# Design review: a minibinder against 2-C-methyl-D-erythritol 2,4-cyclodiphosphate synthase

The binder covered a largely helical surface, with an adjoining loop, on 2-C-methyl-D-erythritol 2,4-cyclodiphosphate synthase from Sodalis glossinidius. Two helices of the 66-residue minibinder lay against this mix of nonpolar and charged side chains. All structures and binding effects described here were computed, not measured.

Target sequence: MRIGHGFDVHKFGGEGPLIIGGVRIPYPQGLLAHSDGDVALHTATDALLGAAALGDIGKLFPDTDSAFKGADSRALLREAWRRIAAKGYRLGNLDITLIAQVPKMALHIPQMRVNIAEDLGCHMDDVNVKATTTEQLGFTGRGEGIACEAVALLVRTS

Starting binder: GFEASMRIRDGVLDLLVRLDNPSERARQLADIYMRAAREAVEAGNDDLARKFFNTMYAKIEAEVNR

## 1. Y33F, R35K and K59Y

In the starting binder, Tyr33 lay against target Val114 and hydrogen-bonded to Glu118. Binder Arg35 touched target Met124 and formed a salt bridge with Asp125, while binder Lys59 rested on target Glu118 and paired with its charge.

Predicted affinity decreased sharply when all three were replaced, and the starting design remained the running best. The mutant could not be placed reliably on the target. Removing both a hydroxyl and a positive charge from around Glu118 was a plausible cause, although no replacement was tested separately.

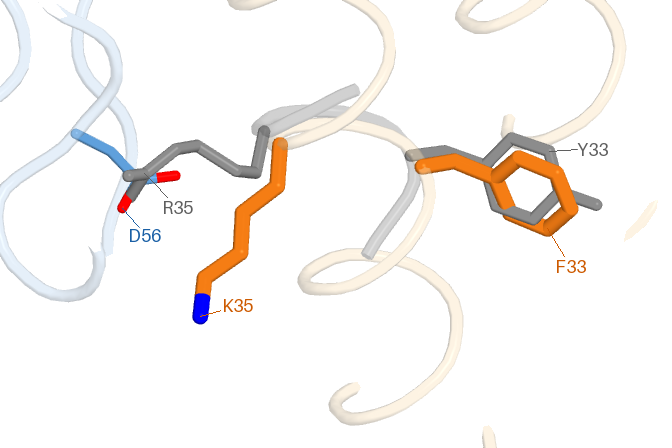
R35K and Y33F, with the old binder laid onto the new pose, showing old side chains in gray, new ones in orange and target Asp56 in blue. The close-ups each come from a single predicted structure, whose polar contacts are dashed; the text follows the consensus of the predictions, so the two can differ.

## 2. F52Q

Phe52, on the binder's second helix, covered target Pro110, Gln111 and Val114. Its replacement with glutamine was predicted to be deleterious and was dropped. Gln52 hydrogen-bonded to Gln111, and binder Arg25 settled against target Glu118, but the ring's packing disappeared and binder Leu48 lost hold of Pro110. A polar bond apparently could not make up for the lost nonpolar cover.

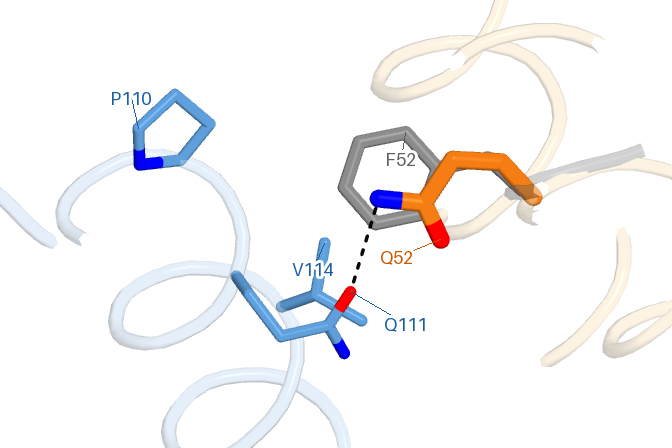
F52Q beside target Pro110, Gln111 and Val114.

## 3. D31H

Asp31, on the binder's first helix, only grazed target His123 in the loop. With histidine there, predicted affinity was essentially unchanged, and the running best stood. His31 rested against His123, while binder Gln28 lost its hydrogen bond to the backbone of target Gly121. The gain and loss may have cancelled.

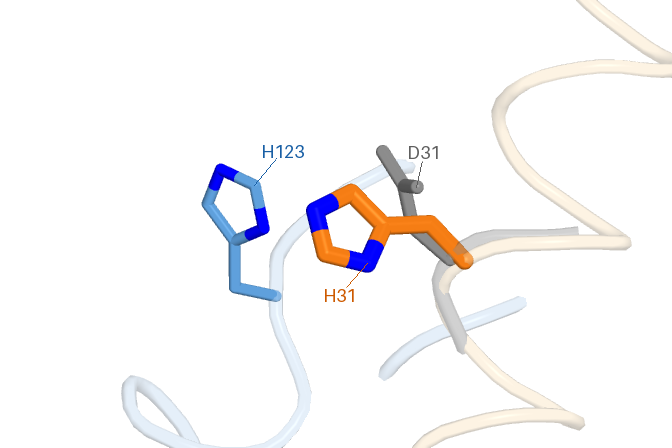
D31H beside target His123.

## 4. V64E

Val64, near the end of the binder's second helix, had no lasting contact with the target. Glutamate increased predicted affinity slightly, making this mutant the running best. Glu64 did not engage the target either, so the contacts offered no explanation.

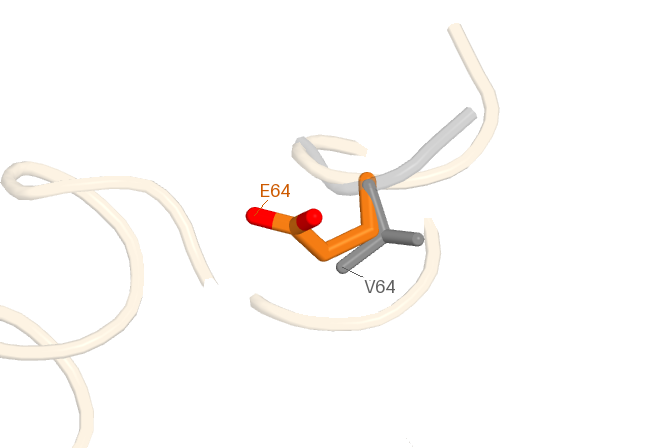
V64E, with no target residue near enough to draw.

## 5. R35Y

This mutant put tyrosine in place of the binder's first-helix Arg35, which lay on target Met124 and paired with Asp125. The replacement was predicted to be neutral and was not kept.

Tyr35 leaned on both target residues without forming a salt bridge. A hydrogen bond that binder Asp31 made to target His123 in the running best disappeared, but so did the close approach of like charges between binder Glu39 and target Asp125. Packing and reduced repulsion may have offset the missing bonds.

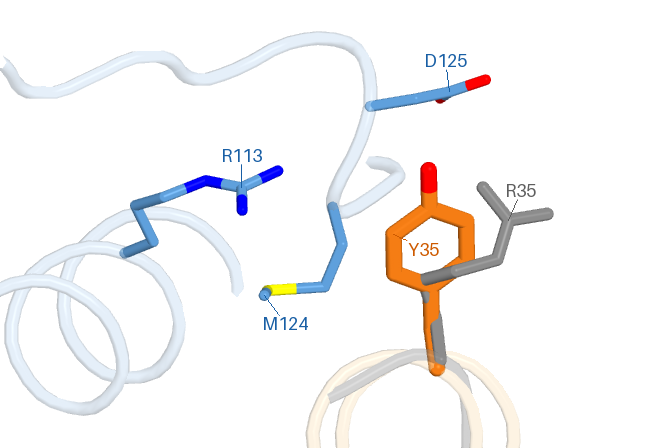
R35Y with target Arg113, Met124 and Asp125.

## 6. R25Y

In the running best, Arg25 on the first helix donated a hydrogen bond to the backbone of target Glu118. Tyrosine left predicted affinity about where it was, and arginine stayed. Tyr25 only brushed Glu118, and binder Lys59 no longer nestled against that glutamate. Neither lost contact seemed to be essential.

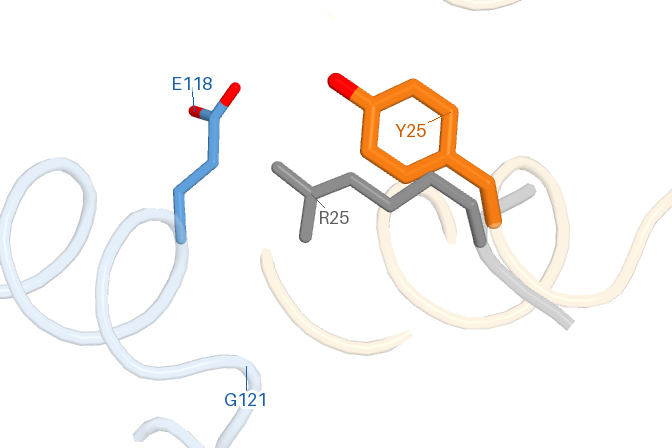
R25Y near target Glu118 and Gly121.

## 7. R35I, K51I and K59R

Binder Arg35 met target Met124 and Asp125. On the binder's second helix, Lys51 skimmed target Gln111, and Lys59 lay along target Glu118 in a salt bridge. Together the replacements were predicted to be neutral, and none was carried forward.

Ile35 kept only the Met124 contact, Ile51 had no persistent partner, and Arg59 preserved the salt bridge. Binder Tyr33 gained packing against Glu118, while binder Asp31 lost its bond to target His123. As with R35Y, the salt bridge to Asp125 appeared dispensable when Met124 stayed covered.

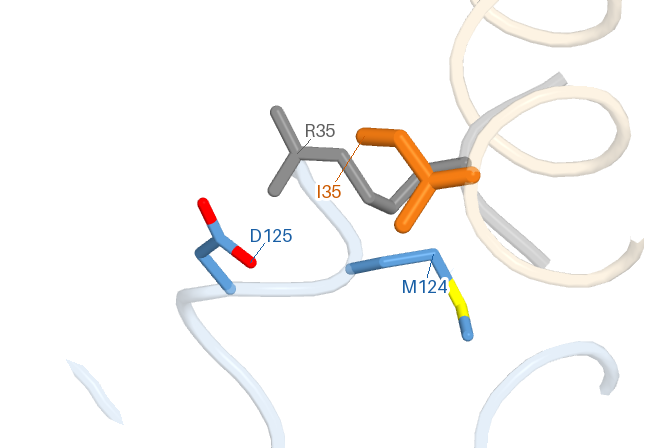
R35I beside target Met124 and Asp125.

## 8. I32F

Ile32, on the binder's first helix, sat in the middle of the site against target Val114, Ala117 and Met124. Predicted affinity decreased with phenylalanine, so isoleucine was retained.

The ring kept those partners and reached target Glu118. Binder Arg35, Ala36 and Glu39 also gained packing against target Asp125, Met124 and Pro110, respectively. However, binder Arg25 and Gln28 lost their hydrogen bonds to the target backbone, and binder Leu29 came away from Glu118. The larger side chain probably tilted the helix, adding contacts at one end at the expense of more useful ones at the other.

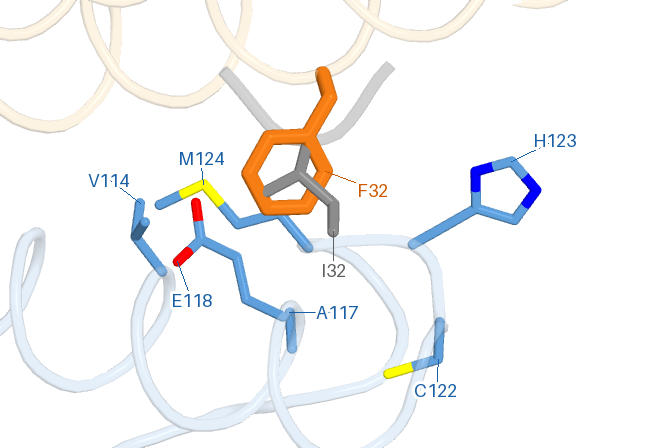
I32F among target Val114, Ala117, Glu118, Cys122, His123 and Met124.

## 9. T55Q

Thr55, on the binder's second helix, did not consistently reach the target. Glutamine was predicted to be slightly beneficial and joined V64E in the running best. Gln55 hydrogen-bonded to target Gln111, probably because its longer side chain could span the gap. Unlike F52Q, it supplied this bond without sacrificing the aromatic ring.

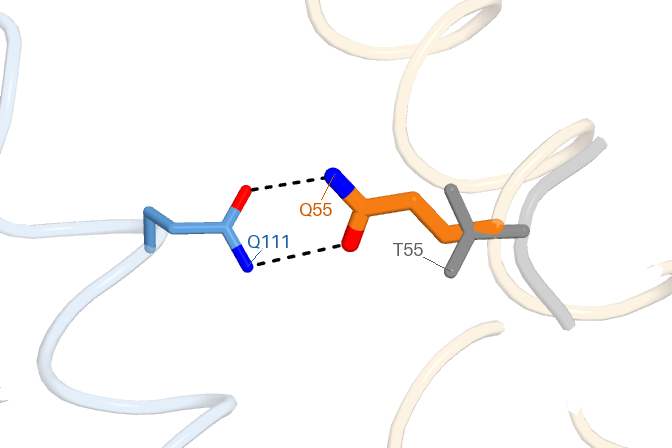
T55Q beside target Gln111.

## 10. L48N, F52N and Q55H

These replacements ran along one face of the binder's second helix. Leu48 had touched target Pro110, Phe52 had covered target Pro110, Gln111 and Val114, and Gln55 had bonded to Gln111. A large decrease in predicted affinity followed, leaving the running best unchanged.

No dependable bound arrangement emerged. Small, polar asparagines were probably poor cover for proline and valine, in keeping with F52Q, but the blame could not be divided among the replacements.

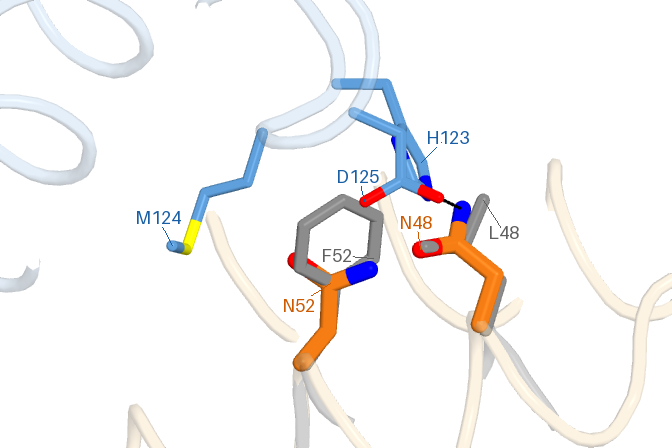
F52N and L48N, with the old binder laid onto the new pose and target His123, Met124 and Asp125 drawn.

## 11. E61R

This replacement reversed the charge of the binder's second-helix Glu61, which had no regular partner on the target. It was predicted to be mildly deleterious and was set aside. Arg61 also found no partner, although binder Lys51 gained a hydrogen bond to target Gln111. The contacts did not account for the decrease.

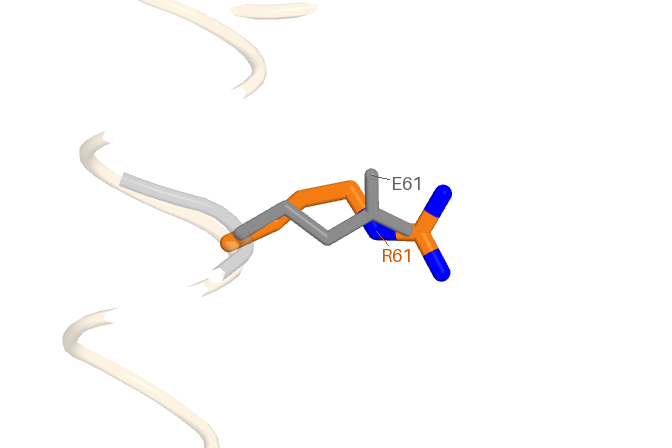
E61R, with no target residue within drawing range.

## 12. F52E

Here glutamate replaced binder Phe52, the ring over target Pro110, Gln111 and Val114. Predicted affinity decreased steeply, and the mutant was discarded. Glu52 made only glancing contact with Gln111 and Val114, and binder Gln55 lost its hydrogen bond to Gln111. A carboxylate is costly to strip of water beside nonpolar groups, which may explain why the penalty exceeded that of glutamine in the starting design.

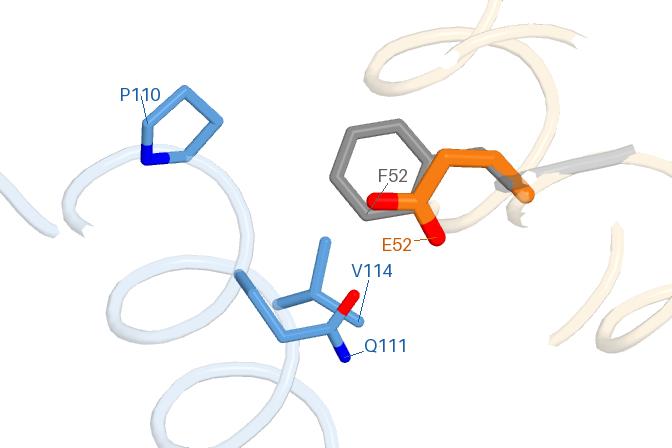
F52E with target Pro110, Gln111 and Val114.

## 13. R7E, R9E and L16R

Arg7 and Arg9 lay on the binder's first strand and Leu16 on its second, all without sustained target contact. The combination increased predicted affinity and became the running best.

The new side chains likewise stayed out of the interface. Elsewhere, binder Arg25 gained a salt bridge with target Glu118 and binder Ile32 pressed against the same residue, while binder Asp31 lost its bond to target His123. An indirect effect through the binder's fold or overall charge was possible, but no single replacement could be credited.

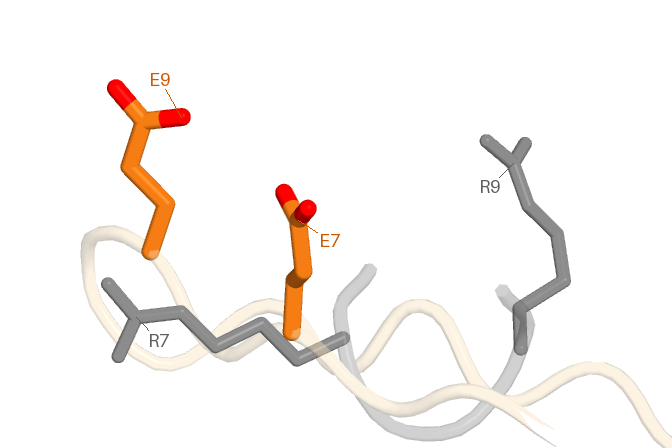
R7E and R9E, with no target residue close enough to show.

## 14. A37I, N54D and E61R

Ala37 on the binder's first helix and Asn54 and Glu61 on its second made no stable contact with the target. Predicted affinity increased a little with these replacements, and all were kept. None of the new residues engaged the target, leaving the gain unexplained. E61R alone had been predicted to be slightly deleterious in an earlier background, so its presence here did not show that it helped.

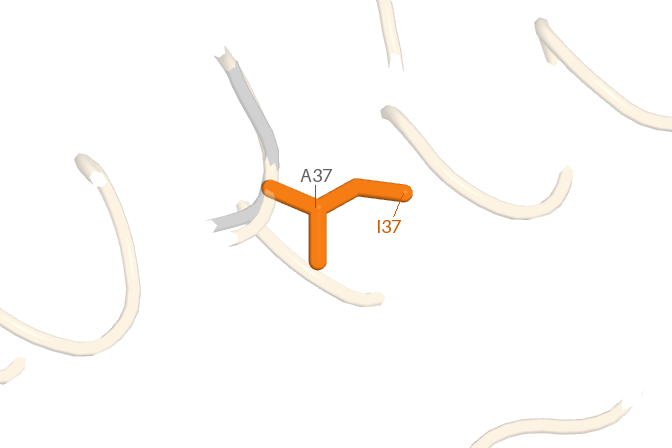
A37I, with no target residue near enough to appear.

## The final design and what the predictions favored

The best design overall carried R7E, R9E, L16R, A37I, N54D, T55Q, E61R and V64E. Its predicted affinity was far above that of the start, and its interface was modelled with confidence.

Final binder: GFEASMEIEDGVLDLRVRLDNPSERARQLADIYMRAIREAVEAGNDDLARKFFDQMYAKIRAEENR

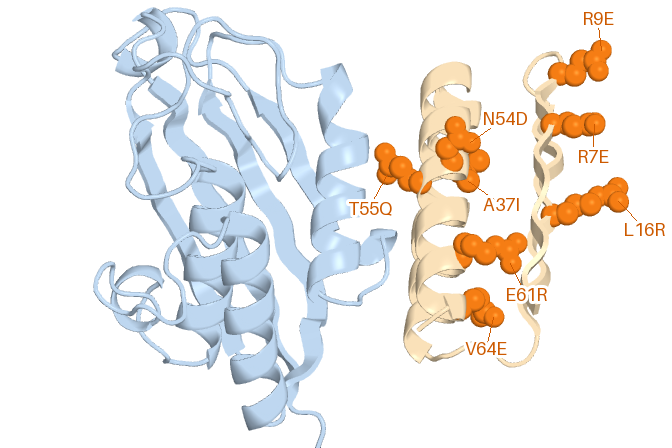
The whole final complex, with the target in pale blue, the binder in pale orange and side chains that differ from the start as orange spheres.

The predictions favored nonpolar cover for target Pro110, Val114, Ala117 and Met124, supplied largely by binder Ile32, Leu48 and Phe52. Position 32 suited a branched aliphatic side chain better than a bulky ring, whereas position 52 suited an aromatic ring better than a polar or acidic group.

Around that core, target Glu118 was held by binder Arg25, Leu29, Tyr33 and Lys59. Binder Gln28 bonded to the backbone of target Gly121, binder Glu39 paired with target Arg113, and binder Gln55 reached target Gln111. Binder positions 25, 31 and 35 tolerated the replacements in the neutral mutants, with tyrosine or isoleucine at 35 still covering Met124. Every retained replacement except T55Q lay outside the interface, so such positions merited exploring, although they yielded no clear chemical rule.

The changes to avoid, by these predictions, were extra bulk at binder position 32, polar side chains over Pro110 and Val114 and, more tentatively, the joint loss of the Tyr33 hydroxyl and the positive charge at position 59.